Biochemist: The site on this phage protein from Bacillales is mostly helical and mixes acidic side chains with aromatic and aliphatic ones. How can an antibody cover the greasy surface without burying charges unpaired?

The target sequence is: MLTKFTEFDVAFAKQALRIEQDWTEDDIELAFFIEAARDFIRTHSQRTDAELDERPMASALVVKMVSDLYYGRSATGKVGFDVIFDNYLKLLRTFNI

The starting Fv is: VH: EVQLVESGGGLVQPGGSLRLSCAASGFTIGKKVMTWVRQAPGKGLEWVSYIIRRPDYTYYADSVKGRFTISRDNSKNTLYLQMNSLRAEDTAVYYCARVSFLNKTPGMDVWGQGTLVTVSS VL: DIQMTQSPSSLSASVGDRVTITCQASQDISSKLNWYQQKPGKAPKLLIYDATKLQTGVPSRFSGSGSGTDFTFTISSLQPEDIATYYCQQTRRIPLTFGQGTKVEIK

Predicted starting complex, target first:
Amino acid sequence: MLTKFTEFDVAFAKQALRIEQDWTEDDIELAFFIEAARDFIRTHSQRTDAELDERPMASALVVKMVSDLYYGRSATGKVGFDVIFDNYLKLLRTFNI
Amino acid sequence: EVQLVESGGGLVQPGGSLRLSCAASGFTIGKKVMTWVRQAPGKGLEWVSYIIRRPDYTYYADSVKGRFTISRDNSKNTLYLQMNSLRAEDTAVYYCARVSFLNKTPGMDVWGQGTLVTVSS
Amino acid sequence: DIQMTQSPSSLSASVGDRVTITCQASQDISSKLNWYQQKPGKAPKLLIYDATKLQTGVPSRFSGSGSGTDFTFTISSLQPEDIATYYCQQTRRIPLTFGQGTKVEIK
Repeated sequence: MLTKFTEFDVAFAKQALRIEQDWTEDDIELAFFIEAARDFIRTHSQRTDAELDERPMASALVVKMVSDLYYGRSATGKVGFDVIFDNYLKLLRTFNI
Repeated sequence: EVQLVESGGGLVQPGGSLRLSCAASGFTIGKKVMTWVRQAPGKGLEWVSYIIRRPDYTYYADSVKGRFTISRDNSKNTLYLQMNSLRAEDTAVYYCARVSFLNKTPGMDVWGQGTLVTVSS
Repeated sequence: DIQMTQSPSSLSASVGDRVTITCQASQDISSKLNWYQQKPGKAPKLLIYDATKLQTGVPSRFSGSGSGTDFTFTISSLQPEDIATYYCQQTRRIPLTFGQGTKVEIK
């Protein structure tokens, strides 16, 4: 079950990634990964937050992006968020976001 | 003692390049979110860039995107800002800072002393 | 981007006076707001995070309040060492934007 796009926070990210809530060592990174994912989706979908809240697959993409960033599972192995954006551009279309 | 020390500032002509360094002590930068913030003479604070610990995930303000590159060398515990195609409006004191998560809020809790970059003909 | 507007741009007050600075966000940022102090010629220093929480080592004469779009920073009794420019910063969305600053001087 996914939280709305605008309500996605560090606590929910930990739940989705099965990280213990009292493990706070990675909170700052998770916060930034969440905001990076949201910024990407806003920019490239050209949708409002209200519209994205109506699209559960927007939140699913946030989870996938945060998981990939957190665990380092970039398909290319290259550094920098800009390098992995092309893969997520395809997912925006596939998920009809 | 936790400390950040910037260096590498100076006078440069428009179109030139500089690399700023930020040496950290008392903590490991490879496990932190690090940022550059600049301040034009007599003006307010402006965010420039962030870097996150694994791998180098980077973010830039629109005003510097494509011209500036943030990076770090974890073996030297040092953050860098490569500034290319410099413009007069890039004239500022450049601060590096550490970002921590404070009661679910990001905060820049450690700052360096700043290094001045002047871009002038 | 979320715009942060501070008021006033500058003020002068006497030692012992209560000083109030406001910060308005262009959209709802909940409590995601920090306050920084920058003394002349020095780097900024974090004073208050999450709108109301004092950073370690910050004197209790400093306080913050507000949520949503309207925030207030207060110095209950101004001291000579409080001469500085004060900045708010929203932390709800990247980029983490600052207010334009409020310069505080002693009469």

Structural biologist: Every structure and binding verdict here is a computed prediction, with nothing measured. Antibody residues carry HC or LC, for heavy or light chain, and unprefixed residues are the target's. Numbering is sequential along each chain.

Biochemist: Does HC P55E hold the target more firmly than the starting design does?

Structural biologist: The start has no reliable binding mode, so the proline's contacts are unknown. Yes, the predicted hold is firmer, and this mutant becomes the baseline. The glutamate, in CDR-H2, finds no lasting partner, so its contacts don't explain the gain. Removing proline may let the loop settle differently.

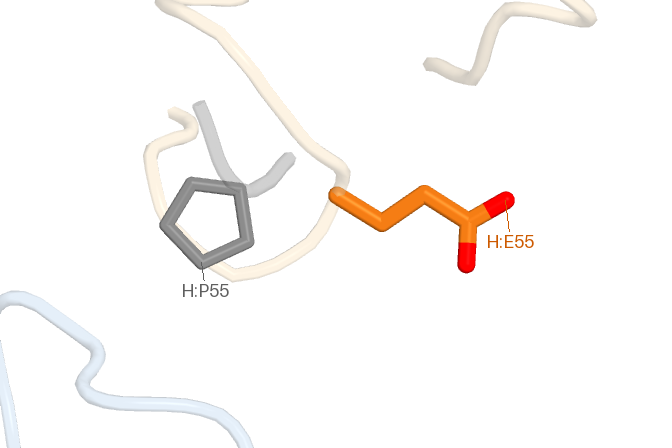
HC P55E is shown with the old side chain gray and the new one orange; target residues would be blue, but none is near enough to draw. Each close-up shows one of several predicted models, with close polar atoms joined by dashes; the text counts only contacts that most of the models share.

Biochemist: Is HC Y59K a gain, a loss or neutral?

Structural biologist: This CDR-H2 tyrosine rests against Ala36. The prediction is a large loss, so tyrosine stays. The mutant cannot be placed reliably, perhaps because a flexible, charged chain is a poor substitute for a broad ring against the helix.

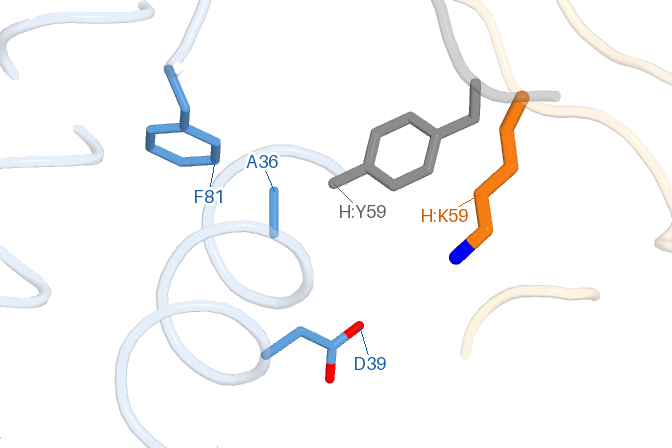
HC Y59K is shown with target Ala36, Asp39 and Phe81.

Biochemist: Does HC I52F improve affinity?

Structural biologist: The isoleucine, also in CDR-H2, sits against Glu29, Phe32 and Phe33. No, predicted affinity drops, and the baseline stands. No convincing complex emerges; the ring may be too bulky for that space.

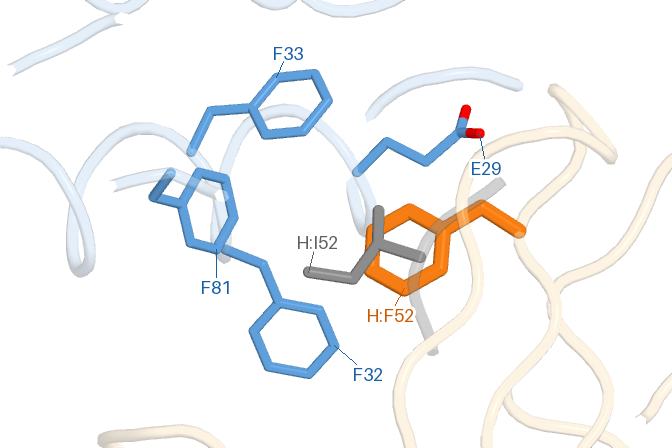
HC I52F is shown with target Glu29, Phe32, Phe33 and Phe81.

Biochemist: Should I prioritize HC F101I?

Structural biologist: That CDR-H3 phenylalanine covers Val10, Asp27, Ile28 and Ala31. No, set it aside; modelled binding falls sharply. The binding mode becomes uncertain, and I suspect that isoleucine, branching right beside the backbone, fits this patch badly.

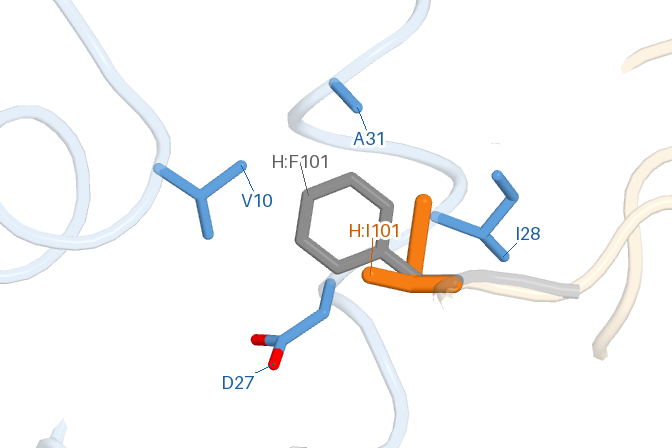
HC F101I is overlaid on the earlier pose, with target Val10, Asp27, Ile28 and Ala31.

Biochemist: Is the target held more firmly with HC I52L+F101L+G107A?

Structural biologist: HC Ile52 and HC Phe101 have the contacts just described, while HC Gly107, in CDR-H3, has no stable one. Yes, a firmer hold is predicted, and all three changes carry forward. HC Leu52 keeps the isoleucine's partners and adds Phe81, while HC Leu101 covers just Asp27 and Ile28.

HC Arg53 gives up its salt bridge to Glu29 and its hydrogen bond to the Tyr70 backbone, bonding instead to the Glu25 backbone. The backbones of HC Arg53 and HC Arg54 now hydrogen-bond to Glu29, and HC Pro106 leaves Ile28. CDR-H2 may be better seated, but no single change can take the credit.

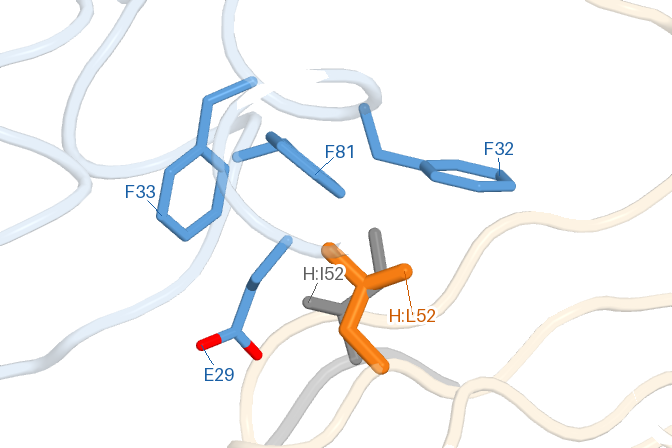
HC I52L is shown with target Glu29, Phe32, Phe33 and Phe81.

Biochemist: How would you label LC L96P: gain, loss or neutral?

Structural biologist: This CDR-L3 leucine has no persistent contact with the target. It is a predicted gain, and joins the baseline. Proline has no such contact either, while HC Val99 loses Phe32 and LC Ile94 loses Glu35. The contacts don't explain the result; a stiffer loop is one possibility.

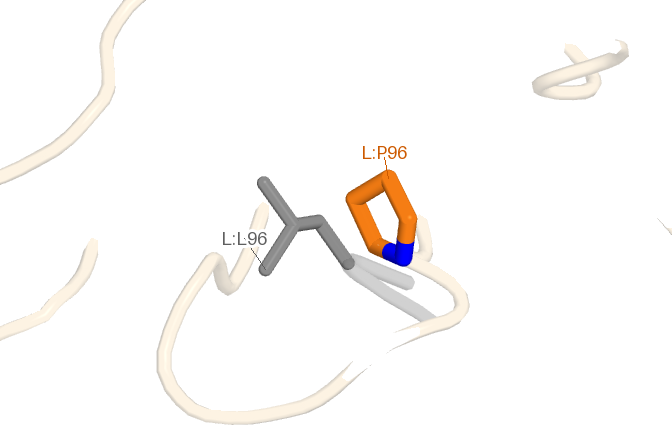
LC L96P is shown, with no target residue near enough to draw.

Biochemist: Does affinity improve with HC L52H + HC R53K + LC R92Q?

Structural biologist: In this baseline, HC Leu52 touches Glu29, Phe32 and Phe33. HC Arg53 forms a salt bridge with Asp26 alongside its bonds to Glu25 and Glu29, and LC Arg92 lies near the like-charged Arg42. No, computed affinity drops steeply, so none is kept. No dependable pose remains. Polar histidine may suit the phenylalanines poorly, and lysine may not reproduce arginine's bonding, but the effects can't be separated.

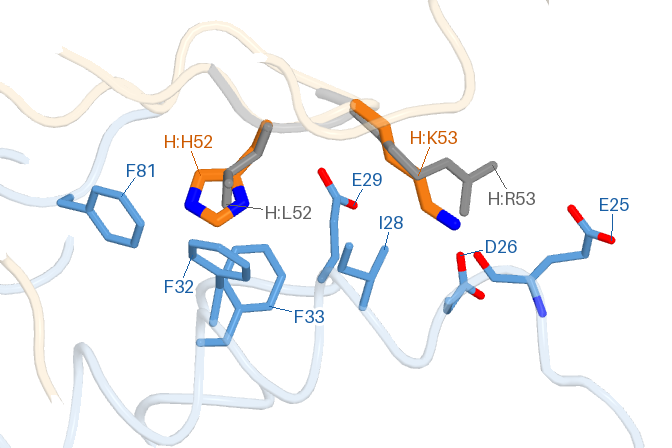
HC L52H+R53K is overlaid on the earlier pose, with target residues including Glu25, Asp26, Glu29, Phe32 and Phe33.

Biochemist: Does HC S100L deserve priority when I choose what to make?

Structural biologist: The serine, in CDR-H3, only grazes Ile28. Not particularly; expected binding is about the same, and serine stays. Leucine also just brushes Ile28, so its extra carbons probably find little to bury against.

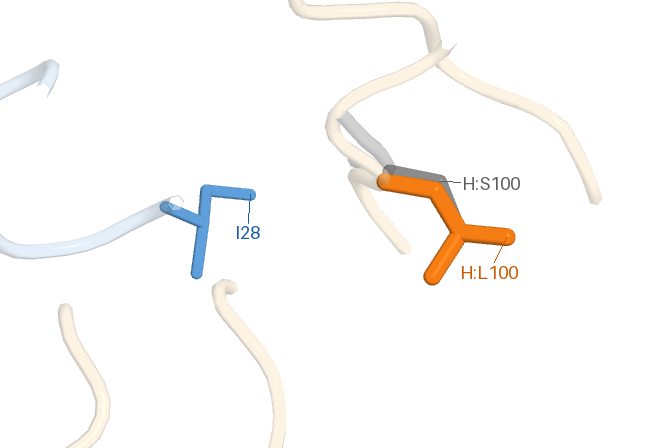
HC S100L is shown with target Ile28.

Biochemist: Would HC L52I+Y59W+S100D grip more firmly than the baseline?

Structural biologist: HC Leu52 and HC Ser100 sit as before. HC Tyr59 now lies against Phe32 and Phe81 and hydrogen-bonds to the Phe32 backbone. No, the predicted grip is far weaker, and the baseline holds.

Isoleucine keeps the leucine's partners, tryptophan touches Phe32 and Ala36 without the hydrogen bond, and aspartate skims Ile28. HC Arg54 loses its bond to Glu29, and HC Asp56 and HC Tyr57 leave Val79. The larger ring might displace the loop, or the added acid might be unwelcome on an acidic surface; neither is tested alone.

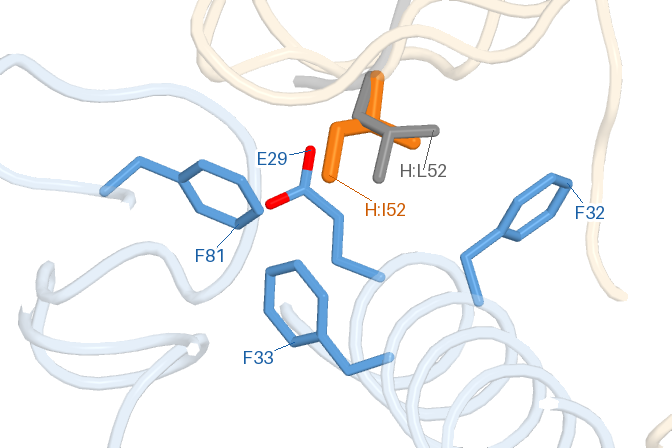
HC L52I is shown with target Glu29, Phe32, Phe33 and Phe81.

Biochemist: Gain, loss or neutral for HC L52F?

Structural biologist: The leucine nestles against Glu29, Phe32 and Phe33. A large loss is predicted, so it stays. Phenylalanine reaches the same residues, and LC Arg93 even gains a salt bridge to Asp39. However, HC Arg54 and HC Tyr59 lose their hydrogen bonds to Glu29 and Phe32 respectively, and HC Tyr57 parts from Phe81. The ring seems to fit at its neighbours' expense.

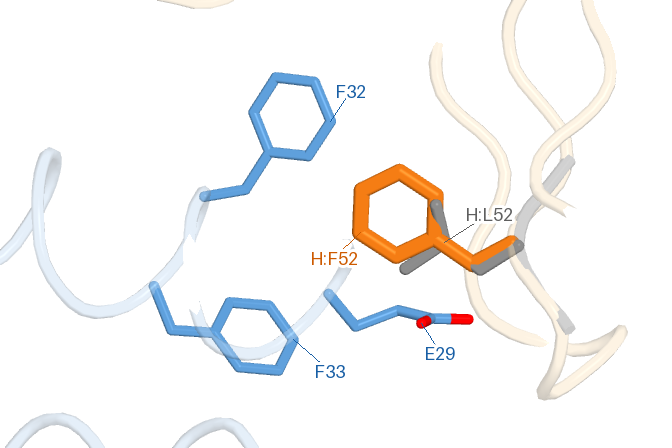
HC L52F is shown in the new pose, with target Glu29, Phe32 and Phe33.

Biochemist: Can you tell me whether HC L101I raises affinity?

Structural biologist: Here the leucine contacts Asp27, Ile28 and Ala31. No, modelled affinity falls a long way, and leucine is retained. Again isoleucine at this position yields no trustworthy pose. Since leucine is its isomer and phenylalanine is also tolerated, branching at the beta carbon is the likely problem.

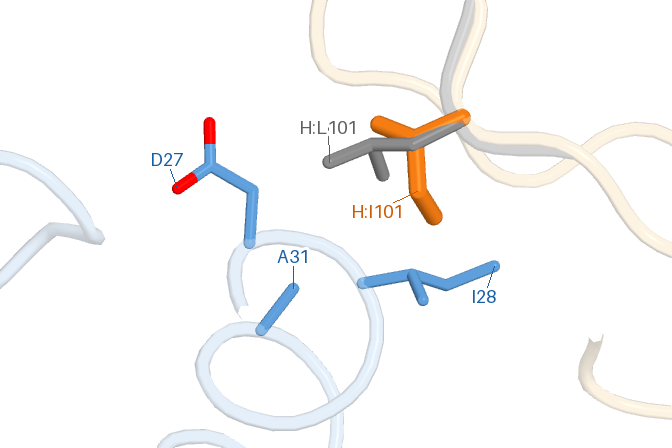
HC L101I is overlaid on the earlier pose, with target Asp27, Ile28 and Ala31.

Biochemist: Should HC Y50F+D56L+Y57K be high on my list?

Structural biologist: All are in CDR-H2. HC Tyr50 touches Phe32, and HC Asp56 touches Val79. HC Tyr57 lies among Phe33, Leu69, Val79, Gly80, Phe81 and Ile84, and hydrogen-bonds to the Leu69 backbone. No, pass over it; predicted binding falls greatly.

The antibody shifts. HC Phe50 keeps Phe32, HC Leu56 has no regular partner, and HC Lys57 turns to a salt bridge with Glu29 and a hydrogen bond to the Tyr70 backbone. Contacts appear elsewhere, including HC Lys104 with Asp9, but HC Val33 loses Phe32 and HC Leu52 loses both phenylalanines. The new charge pairs apparently cannot repay the lost hydrophobic packing.

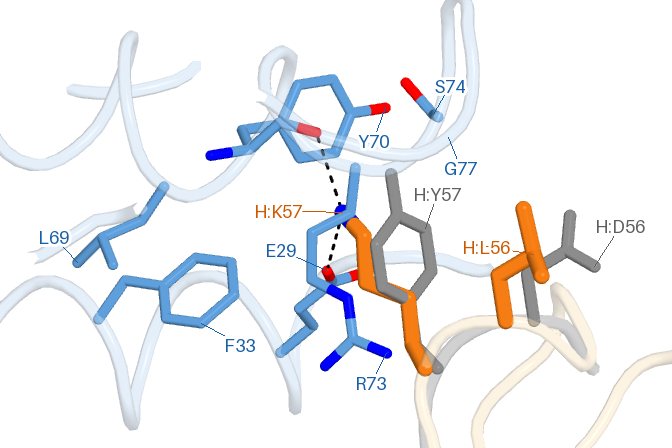
HC D56L+Y57K is shown in the new pose, with target residues including Glu29, Phe33, Leu69 and Tyr70.

Biochemist: Does LC P95S leave the target more firmly bound?

Structural biologist: This CDR-L3 proline makes no sustained contact. Yes, predicted binding is firmer, and the serine enters the baseline. It has no direct partner either, but HC Leu52 regains Phe81, HC Val99 regains Phe32, and HC Tyr59 trades its Phe32 contacts for a hydrogen bond to Asp39. The benefit is presumably indirect, through how the loops sit together.

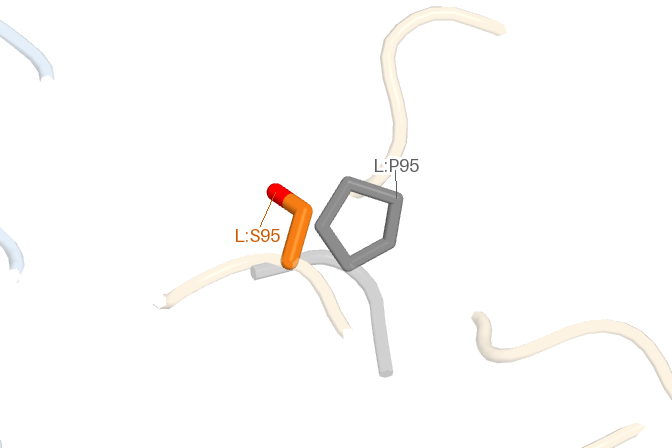
LC P95S is shown, with no target residue close enough to appear.

Biochemist: Which label does HC Y57S get?

Structural biologist: The tyrosine still sits in the hydrophobic cluster around Phe33 and Phe81, bonded to the Leu69 backbone. A large computed loss, so it is kept. Serine manages only a glancing contact with Phe33. HC Arg54 gains a bond to the Tyr70 backbone and HC Tyr59 swaps Asp39 for Ala36, while HC Leu52 loses Phe81 and HC Asp56 loses Val79. Serine is probably too small to fill the space.

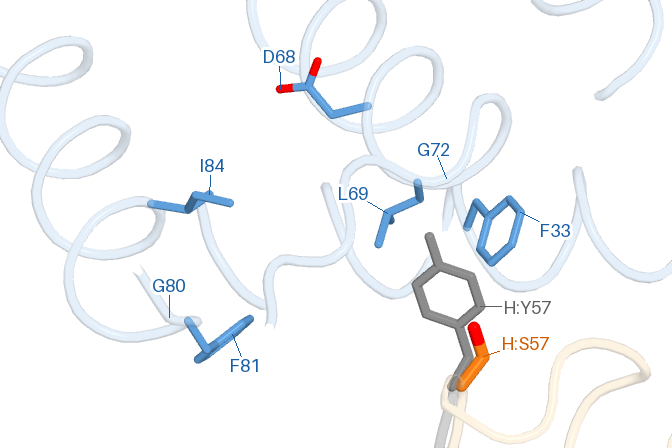
HC Y57S is shown with target residues including Phe33, Leu69, Gly80, Phe81 and Ile84.

Biochemist: Is affinity improved by HC L52Y?

Structural biologist: The leucine now meets Glu29, Phe32, Phe33 and Phe81. No, expected affinity drops heavily, and the baseline is unchanged. Tyrosine keeps the phenylalanines but loses Glu29, and HC Tyr57 loses Val79. As with phenylalanine, I infer that a ring crowds this position.

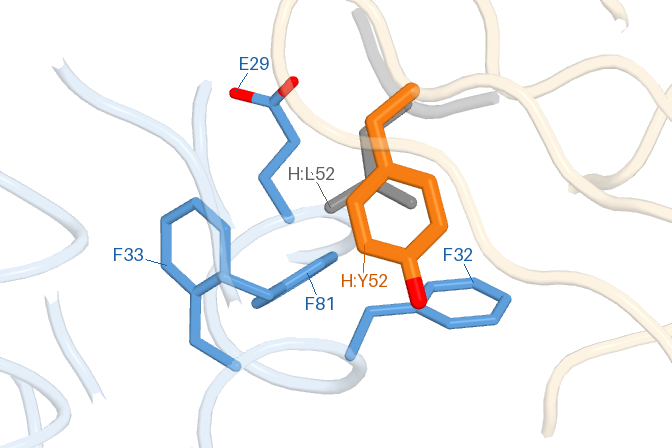
HC L52Y is shown with target Glu29, Phe32, Phe33 and Phe81.

Biochemist: Which design comes out best overall?

Structural biologist: The one carrying HC I52L+P55E+F101L+G107A and LC P95S+L96P. It is predicted to bind far better than the start, with a confidently modelled interface.

Its sequence is: VH: EVQLVESGGGLVQPGGSLRLSCAASGFTIGKKVMTWVRQAPGKGLEWVSYILRREDYTYYADSVKGRFTISRDNSKNTLYLQMNSLRAEDTAVYYCARVSLLNKTPAMDVWGQGTLVTVSS VL: DIQMTQSPSSLSASVGDRVTITCQASQDISSKLNWYQQKPGKAPKLLIYDATKLQTGVPSRFSGSGSGTDFTFTISSLQPEDIATYYCQQTRRISPTFGQGTKVEIK

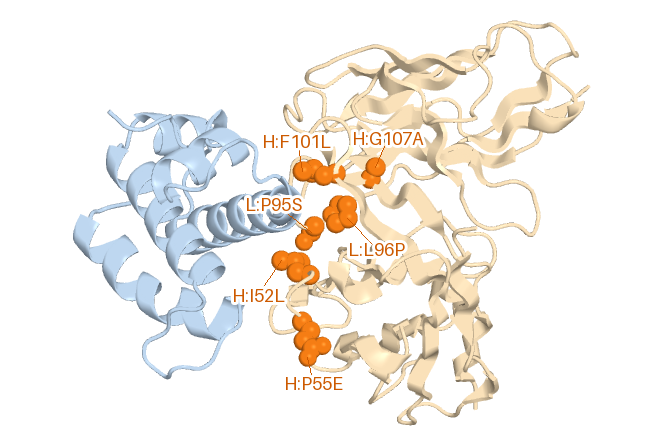
The final complex shows the target in pale blue and the antibody in pale orange, with side chains that differ from the start as orange spheres.

Biochemist: So what does this target want from a binder?

Structural biologist: The predictions favor a CDR-H2 fitted closely around Phe32, Phe33 and Phe81: aliphatic leucine at HC 52, tyrosine at HC 57 to fill the cluster and reach the Leu69 backbone, and tyrosine at HC 59 to touch Phe81 and bond to Asp39. HC Val33, HC Tyr50, HC Val99, HC Pro106 and LC Ile94 complete the cover over Phe32, while HC Leu101 lies against Asp27 and Ile28.

Several acids get polar partners: HC Arg53 for Asp26, the CDR-H2 backbone for Glu29 and LC Arg92 for Glu35, though none is tested alone. The predictions also favor HC Glu55, LC Ser95 and LC Pro96, probably for loop shape. They argue against rings at HC 52, isoleucine at HC 101, small or charged replacements for HC Tyr57, lysine at HC 59, and salt bridges gained at the cost of hydrophobic packing.